Client: How does a nanobody grip a site where greasy methionine, leucine and proline side chains lie among negatively charged glutamates? My target is an ABM domain-containing protein from Pleosporales.

Target sequence: MTYTGPSISLHVHITIDPSNVEKFLEALKPGYEGVIAEPENTYFEVFHNPENPGEFKFVENWNGTKEWFMNVQMKKPYYEPYLAITEPMFIKERTFEIWGRMPGKEWVSVKETN

Starting nanobody: QVQLQESGGGLVQAGGSLRLSCAASGSIDSNSIMGWYRQAPGKEREFVATIAYTGNTNYADSVKGRFTISRDNAKNTVYLQMNSLKPEDTAVYYCAVRLRVEGNIFLRKRYWGQGTQVTVSS

Here is the predicted structure of the unmutated complex.
Amino acid sequence: MTYTGPSISLHVHITIDPSNVEKFLEALKPGYEGVIAEPENTYFEVFHNPENPGEFKFVENWNGTKEWFMNVQMKKPYYEPYLAITEPMFIKERTFEIWGRMPGKEWVSVKETN
Amino acid sequence: QVQLQESGGGLVQAGGSLRLSCAASGSIDSNSIMGWYRQAPGKEREFVATIAYTGNTNYADSVKGRFTISRDNAKNTVYLQMNSLKPEDTAVYYCAVRLRVEGNIFLRKRYWGQGTQVTVSS
Repeated sequence: MTYTGPSISLHVHITIDPSNVEKFLEALKPGYEGVIAEPENTYFEVFHNPENPGEFKFVENWNGTKEWFMNVQMKKPYYEPYLAITEPMFIKERTFEIWGRMPGKEWVSVKETN
Repeated sequence: QVQLQESGGGLVQAGGSLRLSCAASGSIDSNSIMGWYRQAPGKEREFVATIAYTGNTNYADSVKGRFTISRDNAKNTVYLQMNSLKPEDTAVYYCAVRLRVEGNIFLRKRYWGQGTQVTVSS
């Protein structure tokens, strides 16, 4: 079944002390697993900045509106353990942006390599 | 609005101890994170320690085992017990509180204190 409704991309930027990278990723894993199990999540990738080891970016695509994300997805209880453990680690405040994905497939290209 | 009042800084000899306090006034909730940061001359402000409302703590590697953060939620006050002080700990120490933005559990605003000088002589 092809989804044809609104779709968004979430862009998250996190900065922690490099000494906490392993602990951060360990705490992130259960939240990541919860998110990718949601039928509305269509993409979740974690990026790091090789030149700044405590710097991370998440890109998450969701089938839904900004309002749905804020009022439904954001309230899932599995976020709280992740937030409680990781937010004390932040040396800069998280940034959090929501972008509308362009409709259709004209401006998206995904290649399978294996 | 949140206002932060720091106290406890001063001059101390290496190997000594100091206890910093910071009282927060205004709207503080059960999701607040309080912490200490420091800025030495010619350096960027750096993380020292944080404590969540629930008591979860995090420390910079440079202070682990020597500094202890604690908080009194009834008084909205955070403390930093600094033991075994070294000249390298000389800095202005800033208190901070981080509050959730209403309607978005992923966003916080950070409020800073005025800073208190800690000087460790050899």

Consultant: It has to cover nonpolar surface without leaving buried charges unpartnered. None of these nanobodies has been made or assayed, so structures and outcomes alike are computed. Numbering runs sequentially along each chain, not by an antibody scheme, and every swap is in the nanobody.

Client: Take Ile105→Val/Phe106→Tyr, in CDR3. Both original residues touch target Met74 and Leu83, and the phenylalanine also reaches Tyr79, Arg94 and Phe96.

Consultant: Predicted affinity decreases, and the candidate has no reliable pose. A smaller valine or a hydroxyl in nonpolar surroundings could be responsible.

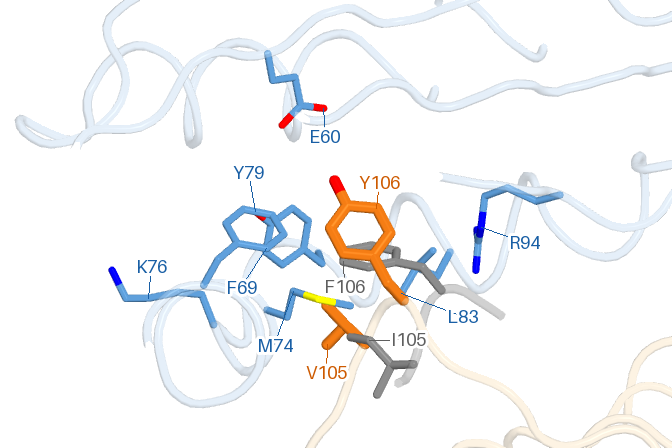
Phe106→Tyr and Ile105→Val, with old side chains gray, new ones orange, and target residues, including Met74, Tyr79 and Leu83, blue. Each close-up shows one of several predicted models, with close polar atoms joined by dashes; the description keeps to bonds found in a majority of the models.

Client: What about Asn58→Asp/Ile105→Leu/Arg110→Lys? In CDR2, Asn58 hydrogen-bonds to target Asn20 and touches Pro88 and Met89. In CDR3, Ile105 meets target Met74 and Leu83, while Arg110 forms a salt bridge with target Glu93.

Consultant: Predicted binding is reduced, so the start remains the baseline. These swaps look conservative, but the model cannot place the nanobody with confidence, which leaves the cause open.

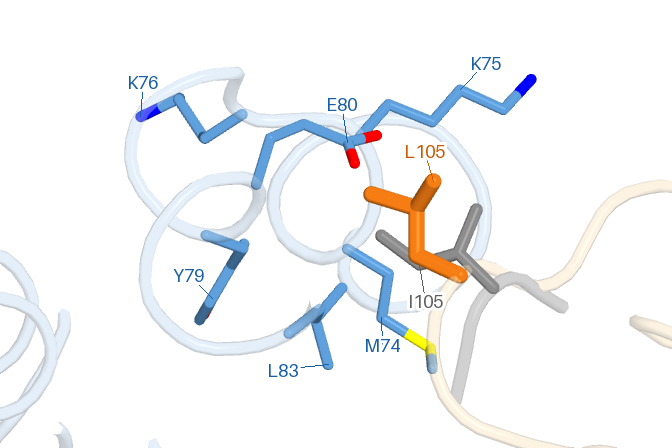
Ile105→Leu near target Met74, Tyr79 and Leu83.

Client: And Asn58→Arg/Arg110→Phe, replacing the same partners of target Asn20 and Glu93?

Consultant: That is computed to be strongly unfavorable, with no dependable pose. Phenylalanine cannot form a salt bridge, and arginine may suit the target's Pro88 and Met89 poorly.

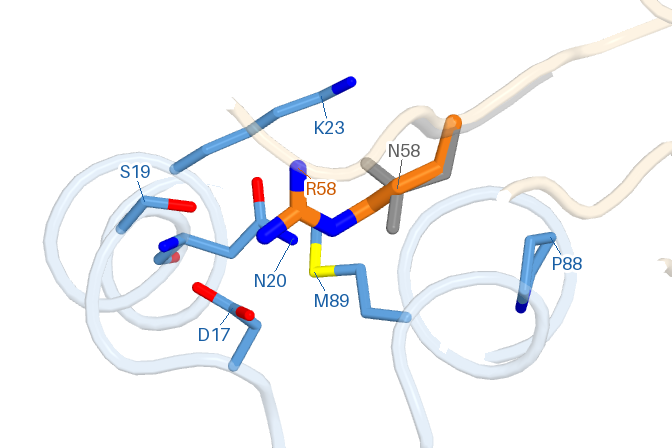
Asn58→Arg laid onto the earlier design's pose, near target Asn20, Pro88 and Met89.

Client: How does Tyr59→Gln/Ile105→Asn fare? Tyr59 in CDR2 has no persistent contact, and Ile105 rests on target Met74 and Leu83.

Consultant: Predicted binding is improved, and this becomes the baseline. Gln59 only grazes target Ser19, and Asn105 brushes target Leu83 and Glu87. The nanobody's Asn104 also lets go of target Met70 and Met74, so the contacts don't explain the gain.

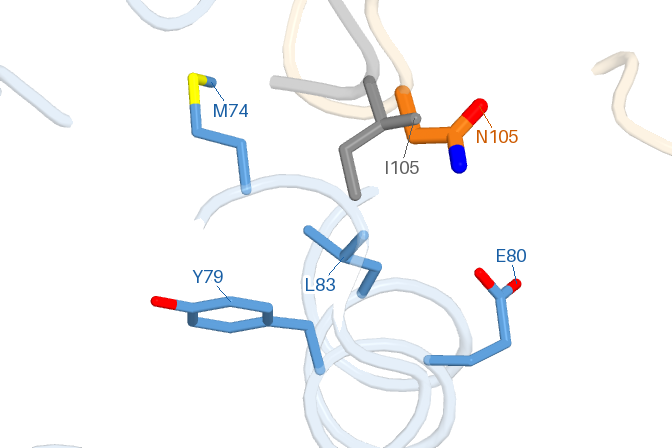
Ile105→Asn beside target Met74, Tyr79, Glu80 and Leu83.

Client: Consider Val101→Ile/Arg110→Phe in CDR3. Val101 has no steady partner, while Arg110 pairs with target Glu93 and hydrogen-bonds to the backbone of target Ile91.

Consultant: Predicted affinity decreases sharply, and no trustworthy pose emerges. Both candidates with Phe110 fare badly, suggesting that a nonpolar ring is a poor neighbor for the glutamate, though neither isolates that swap.

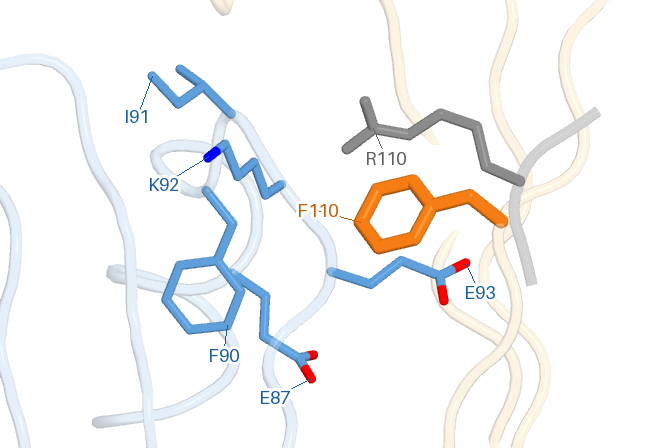
Arg110→Phe near target Ile91, Lys92 and Glu93.

Client: What of Ile33→Ser/Arg100→Glu/Arg108→His? Ile33 in CDR1 lies against target Glu87 and Pro88. The CDR3 arginines form salt bridges with target Glu80 and Glu87, respectively.

Consultant: The calculation heavily disfavors it and leaves the pose unresolved. Losing positive charge and adding an acid opposite glutamates is a plausible cause, as is losing the isoleucine's nonpolar bulk.

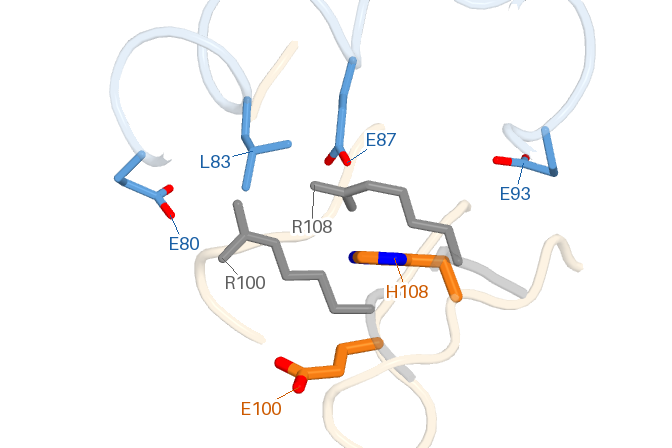
Arg108→His and Arg100→Glu laid onto the earlier design's pose, near target Glu80, Glu87 and Glu93.

Client: And Asn58→Tyr alone? The asparagine still bonds to target Asn20 and touches Pro88 and Met89.

Consultant: This swap is predicted to boost binding and joins the baseline. Tyr58 keeps the contact with target Pro88 and Met89 and trades the Asn20 bond for one to the target's Ile85 backbone, while the nanobody's Phe106 stops leaning on target Arg94. The ring probably covers proline and methionine better than a small amide does.

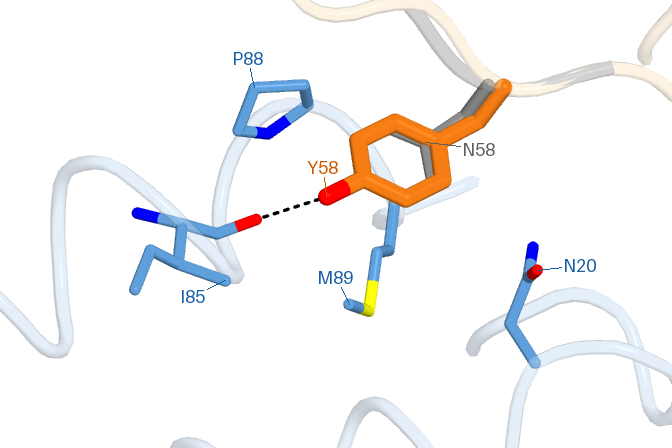
Asn58→Tyr among target Asn20, Ile85, Pro88 and Met89.

Client: What happens with Phe106→Trp/Arg110→Thr? Phe106 sits against target Met74, Tyr79 and Leu83, with a backbone hydrogen bond to Arg94. Arg110 pairs with target Glu93.

Consultant: Predicted affinity increases, and both swaps carry forward. Trp106 keeps those contacts, rests against target Arg94 and hydrogen-bonds to the target's Met74 backbone. Thr110 hydrogen-bonds to target Glu93, and framework Tyr37 gains a bond to the target's Ile91 backbone. The indole's larger surface and NH donor may help, but the credit belongs to the pair.

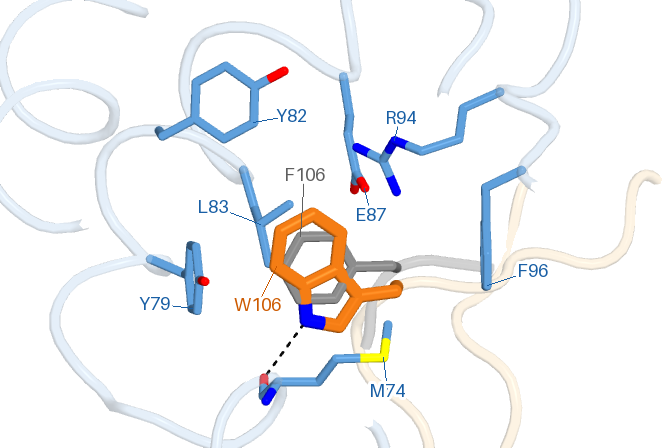
Phe106→Trp among target Met74, Tyr79, Leu83, Arg94 and Phe96.

Client: How about Tyr58→Leu/Arg108→Tyr? Tyr58 covers target Pro88 and Met89, and Arg108 pairs with target Glu87.

Consultant: Predicted binding is greatly reduced, with no credible pose. The candidate gives up an aromatic contact and a salt bridge together, and either could matter.

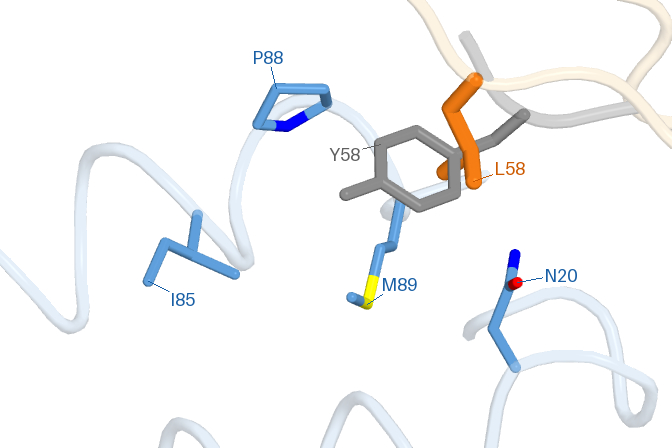
Tyr58→Leu near target Ile85, Pro88 and Met89.

Client: Take Asn56→Ser/Gln59→Tyr/Lys109→Thr. Gln59 skims target Asp17 and Ser19, while Asn56 in CDR2 and Lys109 in CDR3 make no lasting contact.

Consultant: It is computed to be favorable and becomes the baseline. The new residues engage the target no more than the old, though Trp106 takes over from the nanobody's Leu107 against target Phe96. The reason for the gain is unclear. With tyrosine restored, Gln59 appears dispensable.

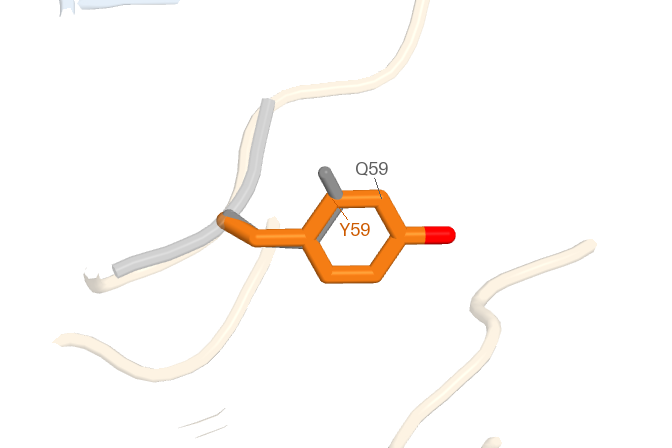
Gln59→Tyr, with no target residue close enough to draw.

Client: And Thr57→Ala/Glu102→Pro/Gly103→Trp? Thr57 in CDR2 and Glu102 in CDR3 lack steady partners, and Gly103 just brushes target Lys75.

Consultant: Predicted binding is essentially unchanged, so the baseline stays. None of the new side chains settles on the target, which may be why even tryptophan adds nothing.

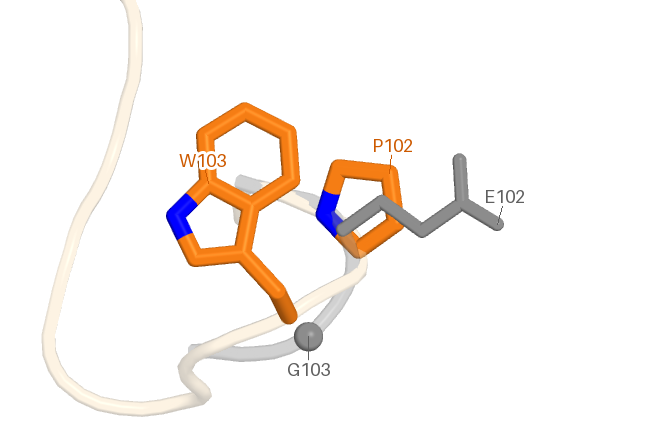
Gly103→Trp and Glu102→Pro, with no target residue near enough to show.

Client: What about Thr54→Asp/Thr57→Ala/Glu102→Pro? Thr54 is in CDR2, and none of the three holds a target contact.

Consultant: This is predicted to diminish binding severely, and the pose is uncertain. The preceding candidate tolerates two of these swaps, so an added acid facing an acidic site is a suspect. But that candidate also has Trp103, so the comparison is imperfect.

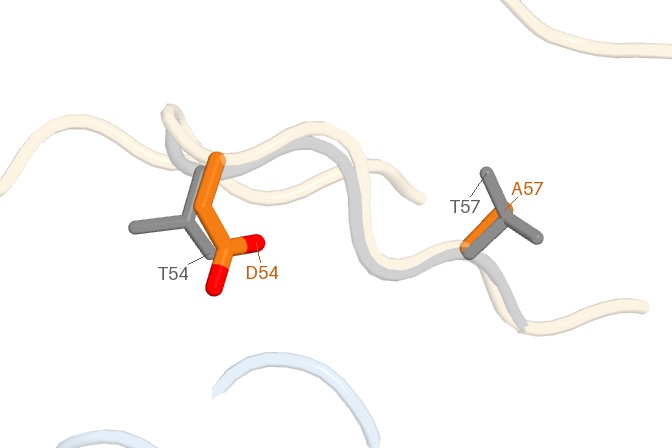
Thr57→Ala and Thr54→Asp laid onto the earlier design's pose, with no target residue in drawing range.

Client: Then Thr54→Asp/Arg98→Gln? Thr54 has no regular partner, but Arg98 in CDR3 pairs with target Glu93 and hydrogen-bonds to the target's Glu87 backbone.

Consultant: Predicted affinity is about the same, and the baseline holds. Neither new residue engages the target, and the nanobody's Ala52 and Thr110 lose their links to target Pro88 and Glu93. The contacts don't explain this tolerance, but Asp54 is evidently not always harmful.

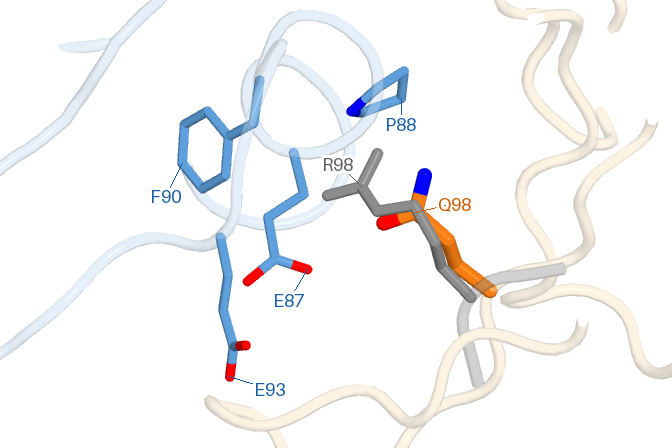
Arg98→Gln near target Glu87, Pro88, Phe90 and Glu93.

Client: How does Ile33→Val/Tyr58→Leu do? Both original residues touch target Pro88, the isoleucine also meeting Glu87 and the tyrosine Met89.

Consultant: It is strongly disfavored by the calculation, without a reliable placement. Both swaps shrink the cover over the target's proline, so being nonpolar may not suffice without the size and shape to match.

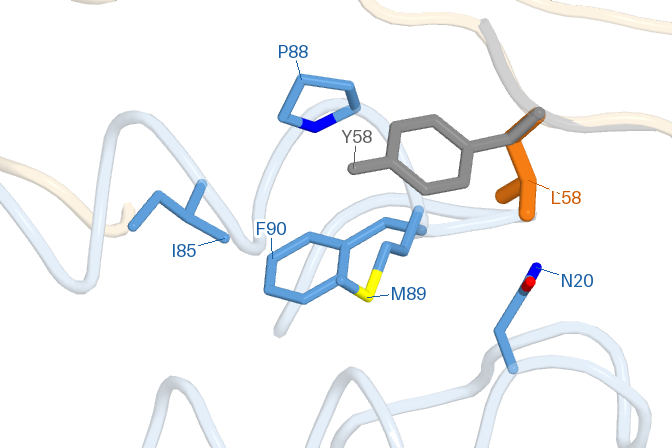
Tyr58→Leu laid onto the earlier design's pose, near target Ile85, Pro88 and Met89.

Client: Consider Arg98→Gln/Gly103→Trp. Arg98 holds target Glu87 and Glu93, and Gly103 grazes target Lys75.

Consultant: Predicted affinity decreases steeply. Neither replacement finds a steady partner. The nanobody's Arg100 gains a salt bridge to target Glu87, and its Leu107 replaces Trp106 against target Phe96. Each swap also appears in a neutral candidate, so together they may shift CDR3 unfavorably.

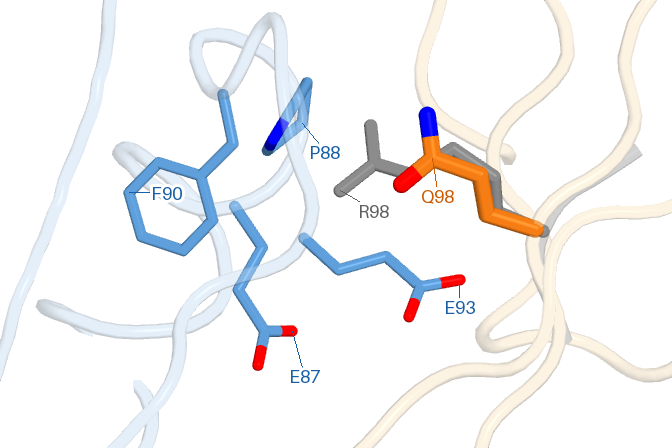
Arg98→Gln beside target Glu87, Pro88, Phe90 and Glu93.

Client: What of Asn31→Thr/Thr57→Ala/Arg98→Gln? Asn31 in CDR1 lightly touches target Glu80, Thr57 has no partner, and Arg98 again holds target Glu87 and Glu93.

Consultant: Predicted binding is roughly unchanged, and the swaps are not kept. The new residues make no stable contacts, Thr110 loses its bond to target Glu93, and the nanobody's Asp61 nears the like-charged target Asp17. Trp106 gains contact with target Tyr82, which might compensate.

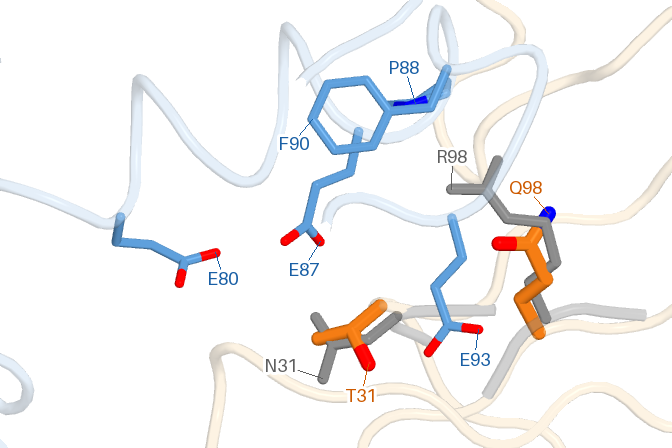
Arg98→Gln and Asn31→Thr near target Glu80, Glu87 and Glu93.

Client: And Ala52→Thr/Arg108→Val? Ala52 in CDR2 touches target Pro88. Arg108 pairs with target Glu87 and lies against Glu93.

Consultant: That is computed to be highly unfavorable. Thr52 still meets target Pro88, and Val108 touches target Glu87 but cannot balance its charge. Arg98 also trades its salt bridge with target Glu93 for a bond to the target's Phe90 backbone. Lost charge pairing is a likely cause, though threonine's bulk may contribute.

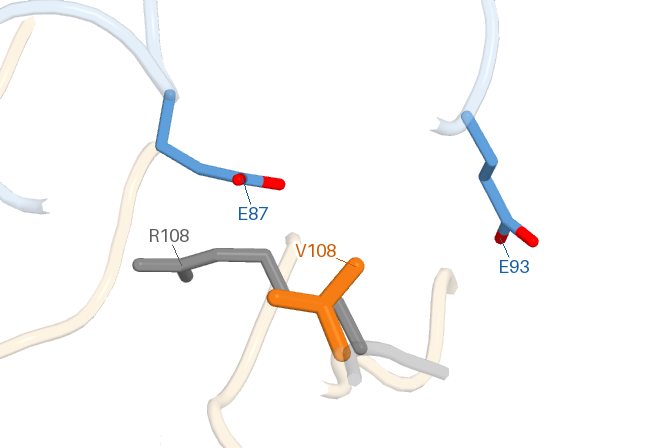
Arg108→Val beside target Glu87 and Glu93.

Client: What about Tyr58→Ser/Asn105→Leu? Tyr58 lies over target Pro88 and Met89, while Asn105 skims target Glu80, Leu83 and Glu87.

Consultant: Predicted binding is much reduced. Ser58 bonds to target Asn20 but leaves the nonpolar patch, and the nanobody's Ala52 also loses target Pro88. Leu105 settles against target Glu80 and Leu83, apparently without making up for the exposed proline.

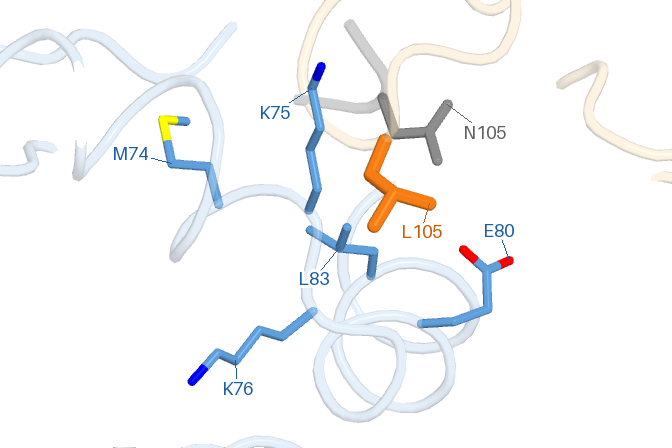
Asn105→Leu near target Met74, Glu80 and Leu83.

Client: Which design comes out best overall?

Consultant: The baseline carrying Asn56→Ser/Asn58→Tyr/Ile105→Asn/Phe106→Trp/Lys109→Thr/Arg110→Thr. Its predicted binding is greatly improved over the start, and its interface is modelled with confidence.

Its sequence: QVQLQESGGGLVQAGGSLRLSCAASGSIDSNSIMGWYRQAPGKEREFVATIAYTGSTYYADSVKGRFTISRDNAKNTVYLQMNSLKPEDTAVYYCAVRLRVEGNNWLRTTYWGQGTQVTVSS

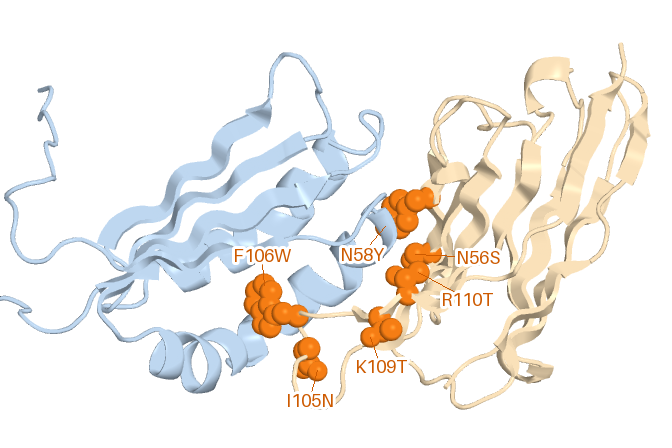
The whole final complex, with the target pale blue, the nanobody pale orange, and side chains that differ from the start as orange spheres.

Client: So what does this target want from a binder?

Consultant: The predictions favor large aromatics on its nonpolar patches. Tyr58, the only swap favored in isolation, covers target Pro88 and Met89, with the nanobody's Ile33 and Ala52 also against that proline and framework Phe47 on target Ile91. Trp106 lies among target Met74, Tyr79, Leu83, Arg94 and Phe96, combining broad contact with hydrogen bonding.

They also favor positive or polar partners for the glutamates: Arg100 for target Glu80, Arg108 for target Glu87, and Arg98 and Thr110 for target Glu93. Arg98 is replaceable in some combinations, whereas every candidate lacking Arg108 is strongly disfavored.

The calculation argues against giving up the ring at nanobody position 58, shrinking Ile33, removing Arg108 or putting phenylalanine at 110, and it gives no support to a greasy side chain at 105. Those warnings come from combined swaps, and swaps tolerated in one combination can diminish predicted binding in another.